Reading an antibody interface on a DUF1488 protein

An aspartate stands on a helix of the target with a lysine beside it and other charged side chains a turn away, offering a binder both signs of charge within a small patch. The target is a DUF1488 domain-containing protein from Rhodobacterales, possibly a single domain of it, and the binder is an antibody Fv. All structures and binding effects described here come from computation, and none is an experimental observation.

Target sequence: MDIRGRDPETECYRVTLTVDGRTVTALVPERLAADTRLIGSRPSHQEAYVWMAEKQDKIEAAITQLARGTRRPRAPYDQIVLIEER

Starting Fv: VH: EVQLQQSGAELVKAGASVKLSCPASGLDITDYFIHWVKQRPEQGLEWIGRIDSDTGDTKFDPKFQGKATITADTSSNTAYLQLSSLTSEDTAVYYCARRKVGGFGYWGQGTTLTVSS VL: DIQMTQSSSSFSVSLGDRVTITCKATEDVGTQFAWYQQKPGSAPRLLISGVSILETGVPSRFSGSGSGKDYTLSITSLQTEDVATYYCQQGFVDPATFGGGTKLEIK

Binder residues carry H: for the heavy chain or L: for the light chain, and target residues have no prefix. Numbering runs sequentially along each chain.

That aspartate is D57. In the starting model it forms a salt bridge with H:R99, accepts a hydrogen bond from H:H35 and lies against H:F33. Its neighbour K58 pairs with H:D52 and H:D54, while E54 pairs with H:R98 and H:K100. Each trial mutates the best design so far, called the parent, and is compared with it.

Trial 1, H:F33->I/H:Y106->N, gives a predicted loss. In the parent, the ring of H:F33 in CDR-H1 covers D57 and K58, while H:Y106 in CDR-H3 only grazes E54. A branched isoleucine may cover that surface less well than a flat ring, but the variant cannot be placed reliably, so its contacts are unknown. The parent stays.

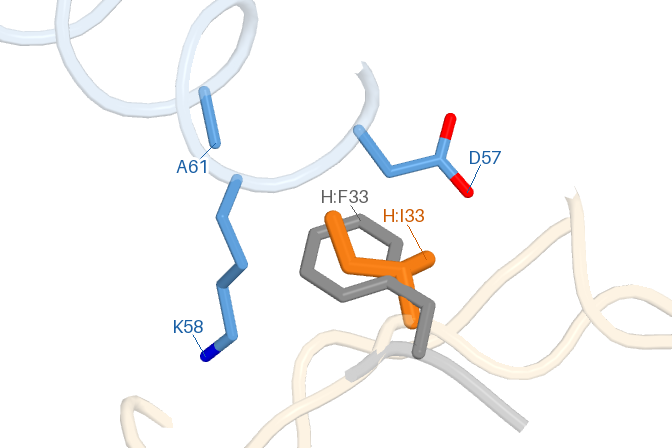
H:F33->I near D57, K58 and A61, with the old side chain in gray, the new one in orange and target residues in blue. Each close-up shows one of several predicted models, with close polar atoms joined by dashes; some don't hold up in repeat predictions, and the text doesn't count them.

Trial 2, H:G102->N/L:V51->F, is predicted to stabilize the complex. The CDR-H3 glycine scarcely reaches Q56, whereas asparagine hydrogen bonds to it through both backbone and side chain. Amides pair well because each can donate and accept. Elsewhere, H:Y106 now leans on E54 and hydrogen bonds to it, and H:T55 meets R74. L:51 in CDR-L2 has no lasting target contact either way, so the asparagine is the likelier contributor. Both mutations enter the parent.

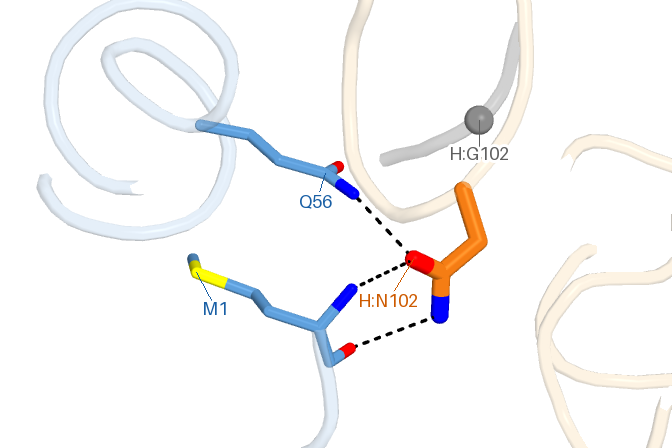
H:G102->N with target residues M1 and Q56.

Trial 3, H:K100->S/H:Y106->H, brings a predicted loss and is dropped. H:K100 in CDR-H3 is by now only loosely in touch with the target, as is its serine replacement. The clearer change is that histidine, shorter than tyrosine, does not keep hold of E54. The H:R98 salt bridge to E54, the H:Y32 hydrogen bond to K55 and the packing of L:T31 against D2 also disappear, suggesting that the disturbance spreads.

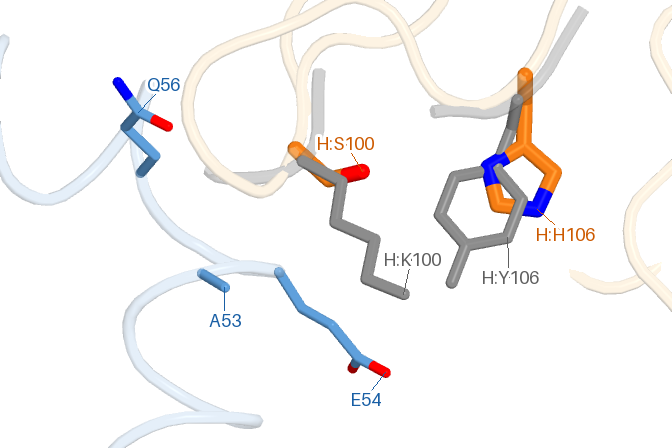
H:K100->S/H:Y106->H with A53, E54 and Q56.

Trial 4, H:R99->Y/L:T31->K, is predicted to destabilize the complex greatly. The parent's H:R99 lies along Q56 and D57 and bridges to both D57 and E60, a charge pairing that tyrosine cannot supply. In CDR-L1, lysine replaces a threonine that hydrogen bonds to D2. No dependable arrangement emerges, and the parent is kept.

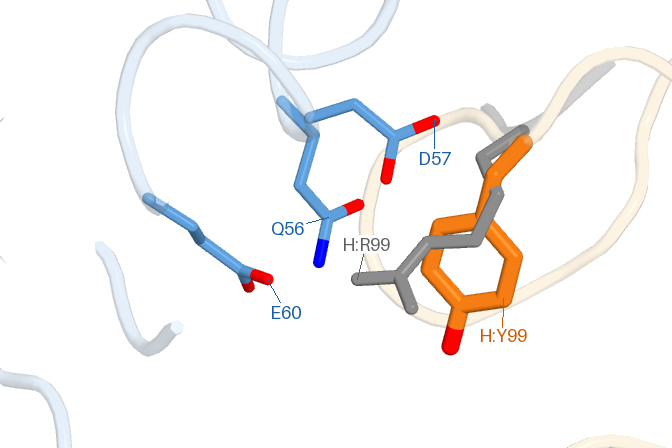
H:R99->Y near Q56, D57 and E60, with the variant overlaid on the parent's pose.

Trial 5, H:F33->Y/H:R98->D/H:Y106->F, produces a large predicted loss. Aspartate puts a negative charge where H:R98 paired with E54, and phenylalanine lacks the hydroxyl that H:Y106 can offer the same glutamate. H:33 meanwhile gains a hydroxyl on the ring that covers D57 and K58. Repulsion from E54 is plausible, but the variant's placement is too uncertain to show it. Nothing carries forward.

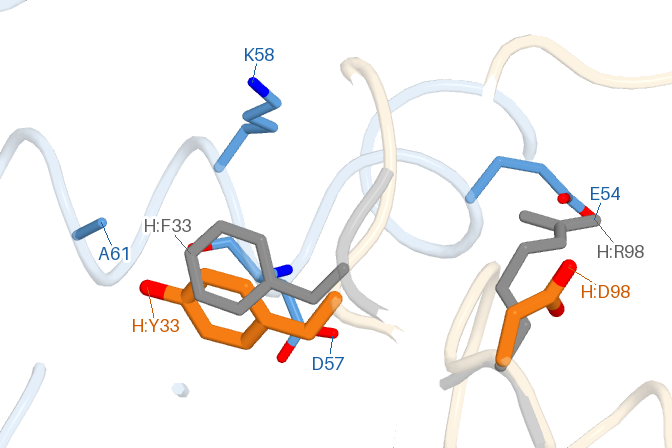
H:F33->Y/H:R98->D superimposed on the parent's pose, beside E54, D57, K58 and A61.

Trial 6, H:D54->S/H:V101->Y/H:N102->D, also gives a large predicted loss. Serine removes the CDR-H2 charge that pairs with K58 and R74. Tyrosine adds bulk where H:V101 fits against A53 and uses its backbone to bond with A53 and Q56. Aspartate takes away the side-chain donor that H:N102 offers Q56. Any of these could matter, and with no trustworthy pose the parent stands.

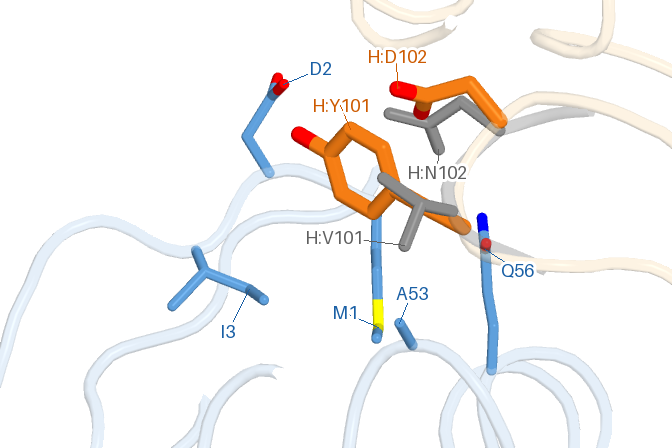
H:V101->Y/H:N102->D overlaid on the parent's pose, with M1, D2, I3, A53 and Q56.

Trial 7, H:Y32->R/H:D54->H/H:R98->K, is predicted to destabilize the complex severely. H:Y32 in CDR-H1 rests against K55 and hydrogen bonds to it, so arginine would bring like charges together. Histidine gives up the acid facing K58 and R74, while lysine at least preserves the charge facing E54. These are inferences from the parent, since the variant finds no convincing position. It is discarded.

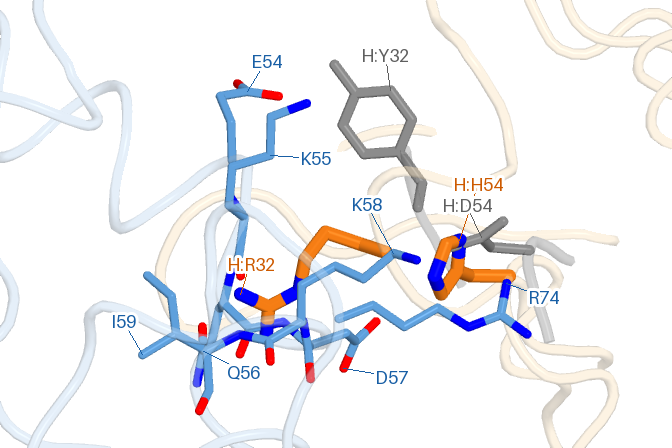
H:Y32->R/H:D54->H set on the parent's pose, near E54 through I59 and R74.

Trial 8, L:Q32->N/L:L54->S/L:F92->N, yields a predicted gain. The shorter amide at L:32 in CDR-L1 keeps the hydrogen bond to the M1 backbone. L:54 in CDR-L2 stays clear of the target, and L:92 in CDR-L3 goes from resting on T18 to merely brushing it. The contacts do not explain the gain. All three mutations join the parent.

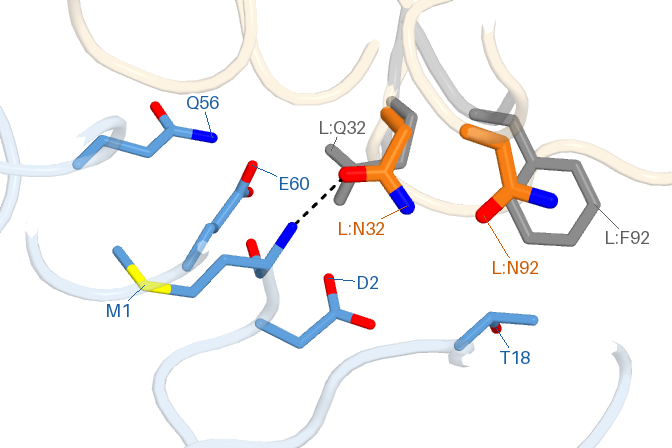
L:Q32->N/L:F92->N with M1, D2, T18, Q56 and E60.

Trial 9, H:T30->N/H:Y106->A, results in a predicted loss. H:30 in CDR-H1 keeps its hydrogen bond to K58, which runs through the binder's backbone and so can survive a side-chain swap. Alanine at H:106 gives up both the packing and the hydrogen bond with E54, making it the more likely cause. The parent is unchanged.

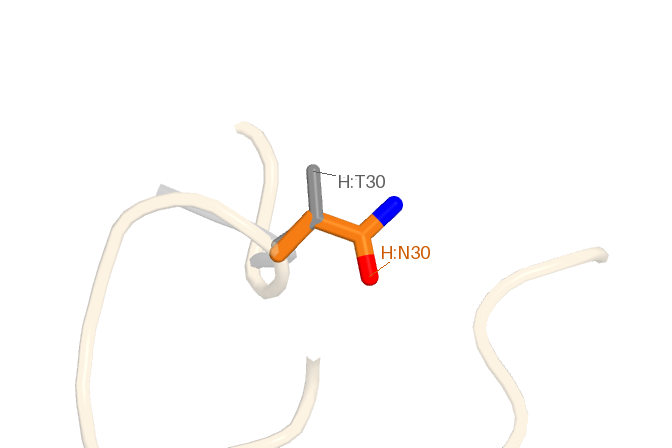
H:T30->N, with no target residue near enough to be drawn.

Trial 10, H:N102->G/L:T31->S/L:A96->S, is predicted to destabilize the complex. Glycine retains the backbone bond to Q56 but loses the asparagine's hydrogen bonds to Q56 and the M1 backbone, and H:Y106 no longer lies against E54. L:S31 still bonds to D2, and L:96 in CDR-L3 remains out of contact. This agrees with trial 2 in favoring asparagine, although neither trial isolates it. The parent stays.

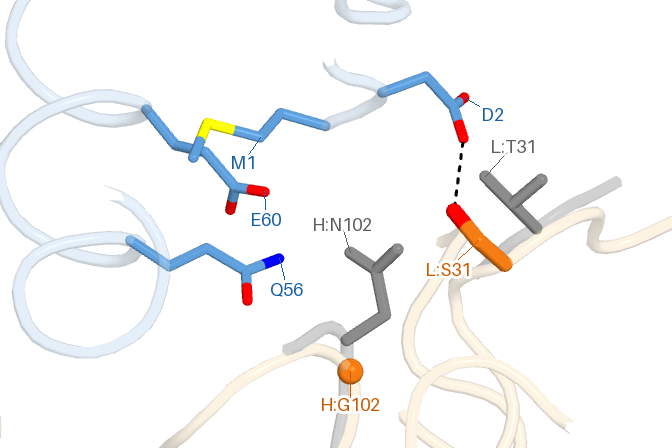
H:N102->G/L:T31->S with M1, D2, Q56 and E60.

Trial 11, H:Y32->F/H:R99->T/H:Y106->T, leads to a large predicted loss and is set aside. Phenylalanine keeps the ring that meets K55, but threonine can neither pair with the charges of D57 and E60 from H:99 nor match the tyrosine's reach toward E54 from H:106. The pose is unresolved, and as in trial 4, the missing arginine is a reasonable suspect.

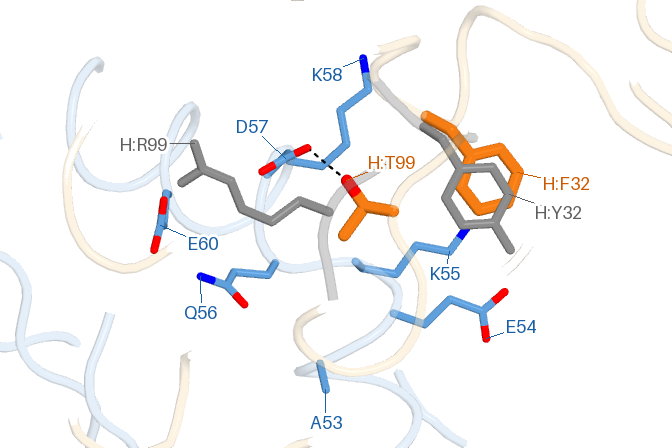
H:Y32->F/H:R99->T overlaid on the parent's pose, near A53 through K58 and E60.

Trial 12, H:F33->D/H:D52->W/L:T31->R, leaves predicted binding about the same. The antibody, however, adopts a different pose. H:33 lets go of D57, K58 and A61, and H:52 in CDR-H2 trades its salt bridge with K58 for tryptophan packing against H45, Q46 and Y49. L:R31 leaves D2, lies along Q56 and bridges to D57 and E60. A different loop thus supplies an arginine to the same acidic pair, which may offset what is lost. The parent is retained.

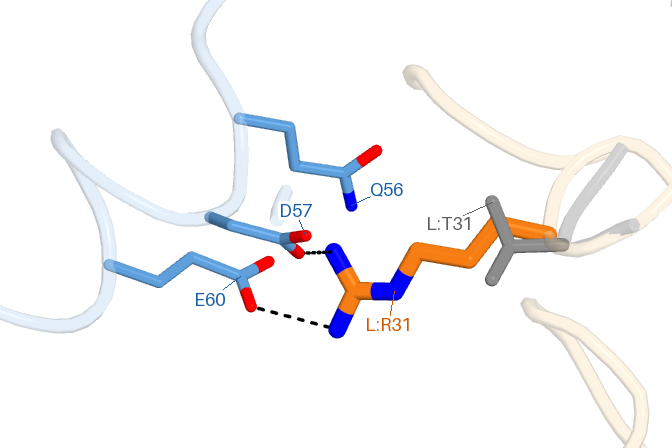
L:T31->R with Q56, D57 and E60, the old binder overlaid on the new pose.

Trial 13, H:Y32->E/H:D54->K/H:V101->I, gives a large predicted loss. Glutamate removes the ring lying against K55, and isoleucine enlarges the valine next to A53. Lysine reverses the charge that pairs with R74, the most obvious chemical conflict, though no reliable model of the variant is available to confirm it. None of these is kept.

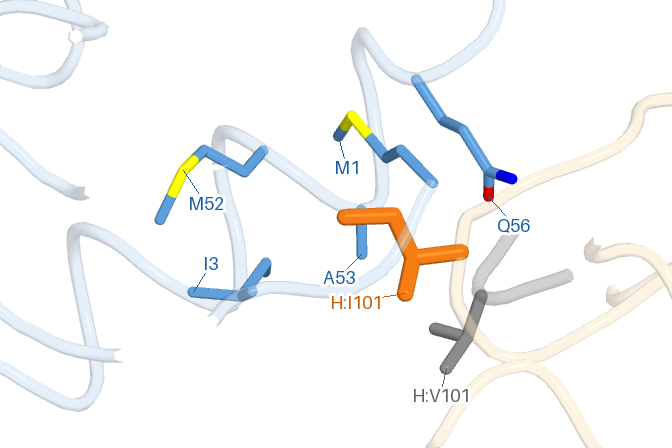
H:V101->I with M1, I3, M52, A53 and Q56.

Trial 14, H:R99->N/H:Y106->F/L:N32->T, is predicted to destabilize the complex strongly. Asparagine is too short and neutral to replace the arginine spanning D57 and E60. Phenylalanine cannot donate a hydrogen bond to E54, and threonine may fall short of the M1 backbone that L:N32 reaches. The variant's position is again uncertain, and the parent remains.

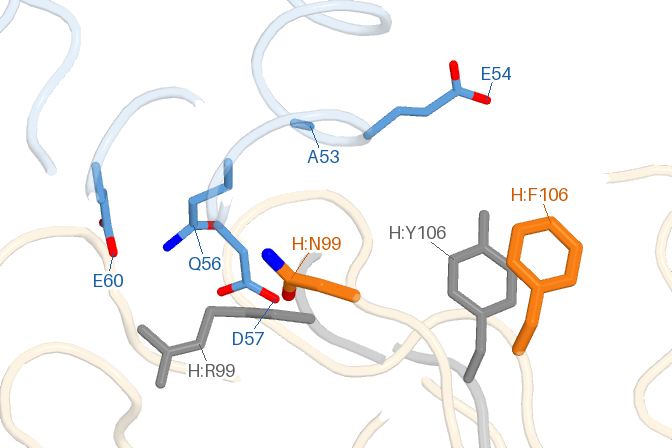
H:R99->N/H:Y106->F placed on the parent's pose, near A53, E54, Q56, D57 and E60.

Trial 15, H:D52->Y/L:V93->I/L:P95->S, delivers a predicted gain. H:52 exchanges its salt bridge with K58 for a ring resting on A61, whose small side chain leaves room for one. In CDR-L3, isoleucine at L:93 reaches E60 and T64, which valine did not, while L:95 stays off the target. The pose shifts: H:D31 settles against K58, H:Y32 moves from K55 to E54 and D57, H:F33 leaves K58, and H:H35 loses its bond to D57. Added packing along the helix plausibly outweighs these losses. All three mutations are kept.

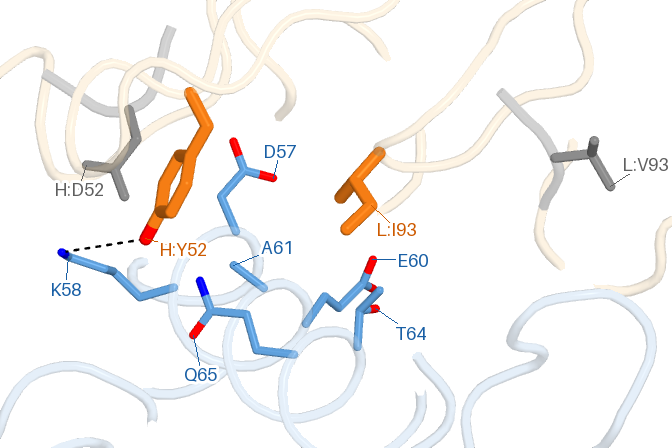
H:D52->Y/L:V93->I with D57, K58, E60, A61, T64 and Q65.

That variant is the best design overall, with a confidently modelled interface and a large predicted gain over the start. It combines the mutations from trials 2, 8 and 15.

Final Fv: VH: EVQLQQSGAELVKAGASVKLSCPASGLDITDYFIHWVKQRPEQGLEWIGRIYSDTGDTKFDPKFQGKATITADTSSNTAYLQLSSLTSEDTAVYYCARRKVNGFGYWGQGTTLTVSS VL: DIQMTQSSSSFSVSLGDRVTITCKATEDVGTNFAWYQQKPGSAPRLLISGFSISETGVPSRFSGSGSGKDYTLSITSLQTEDVATYYCQQGNIDSATFGGGTKLEIK

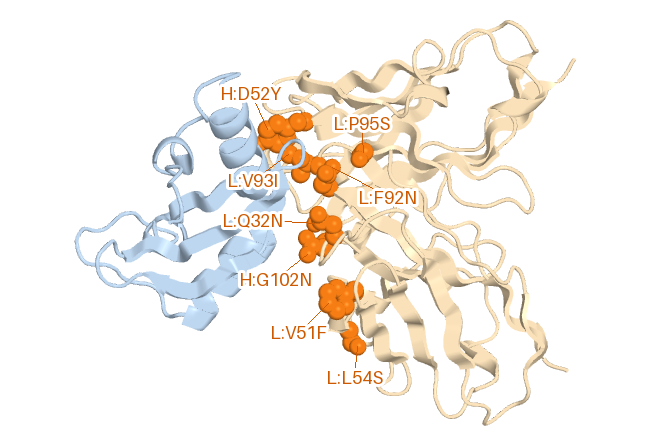
The whole final complex, with the target in pale blue, the binder in pale orange and side chains that differ from the start as orange spheres.

The predictions favor an arginine at H:99 facing D57 and E60, and an acid at H:54 facing K58 and R74. Every variant that replaces either shows a large predicted loss, though always alongside other mutations. Around these charges they favor an amide at H:102 for Q56, valine at H:101 with its backbone bonded to Q56, and aromatic rings at H:32, H:33 and H:52 over D57 and A61. Isoleucine at L:93 extends the packing to E60 and T64. At the edges of the final model, H:D31 pairs with K55 and L:D94 with R68.

The models argue against neutralizing or reversing the charges at H:54 and H:99, putting an acid opposite E54, or enlarging H:101. Tyrosine is also the safer choice at H:106, since every variant lacking it shows a predicted loss, although it is not among the final design's main contacts. Some salt bridges appear expendable, as at H:52, where packing takes over. Like charges remain close between H:K59 and R68 and between L:D94 and D20, and whether relieving them would help is untested.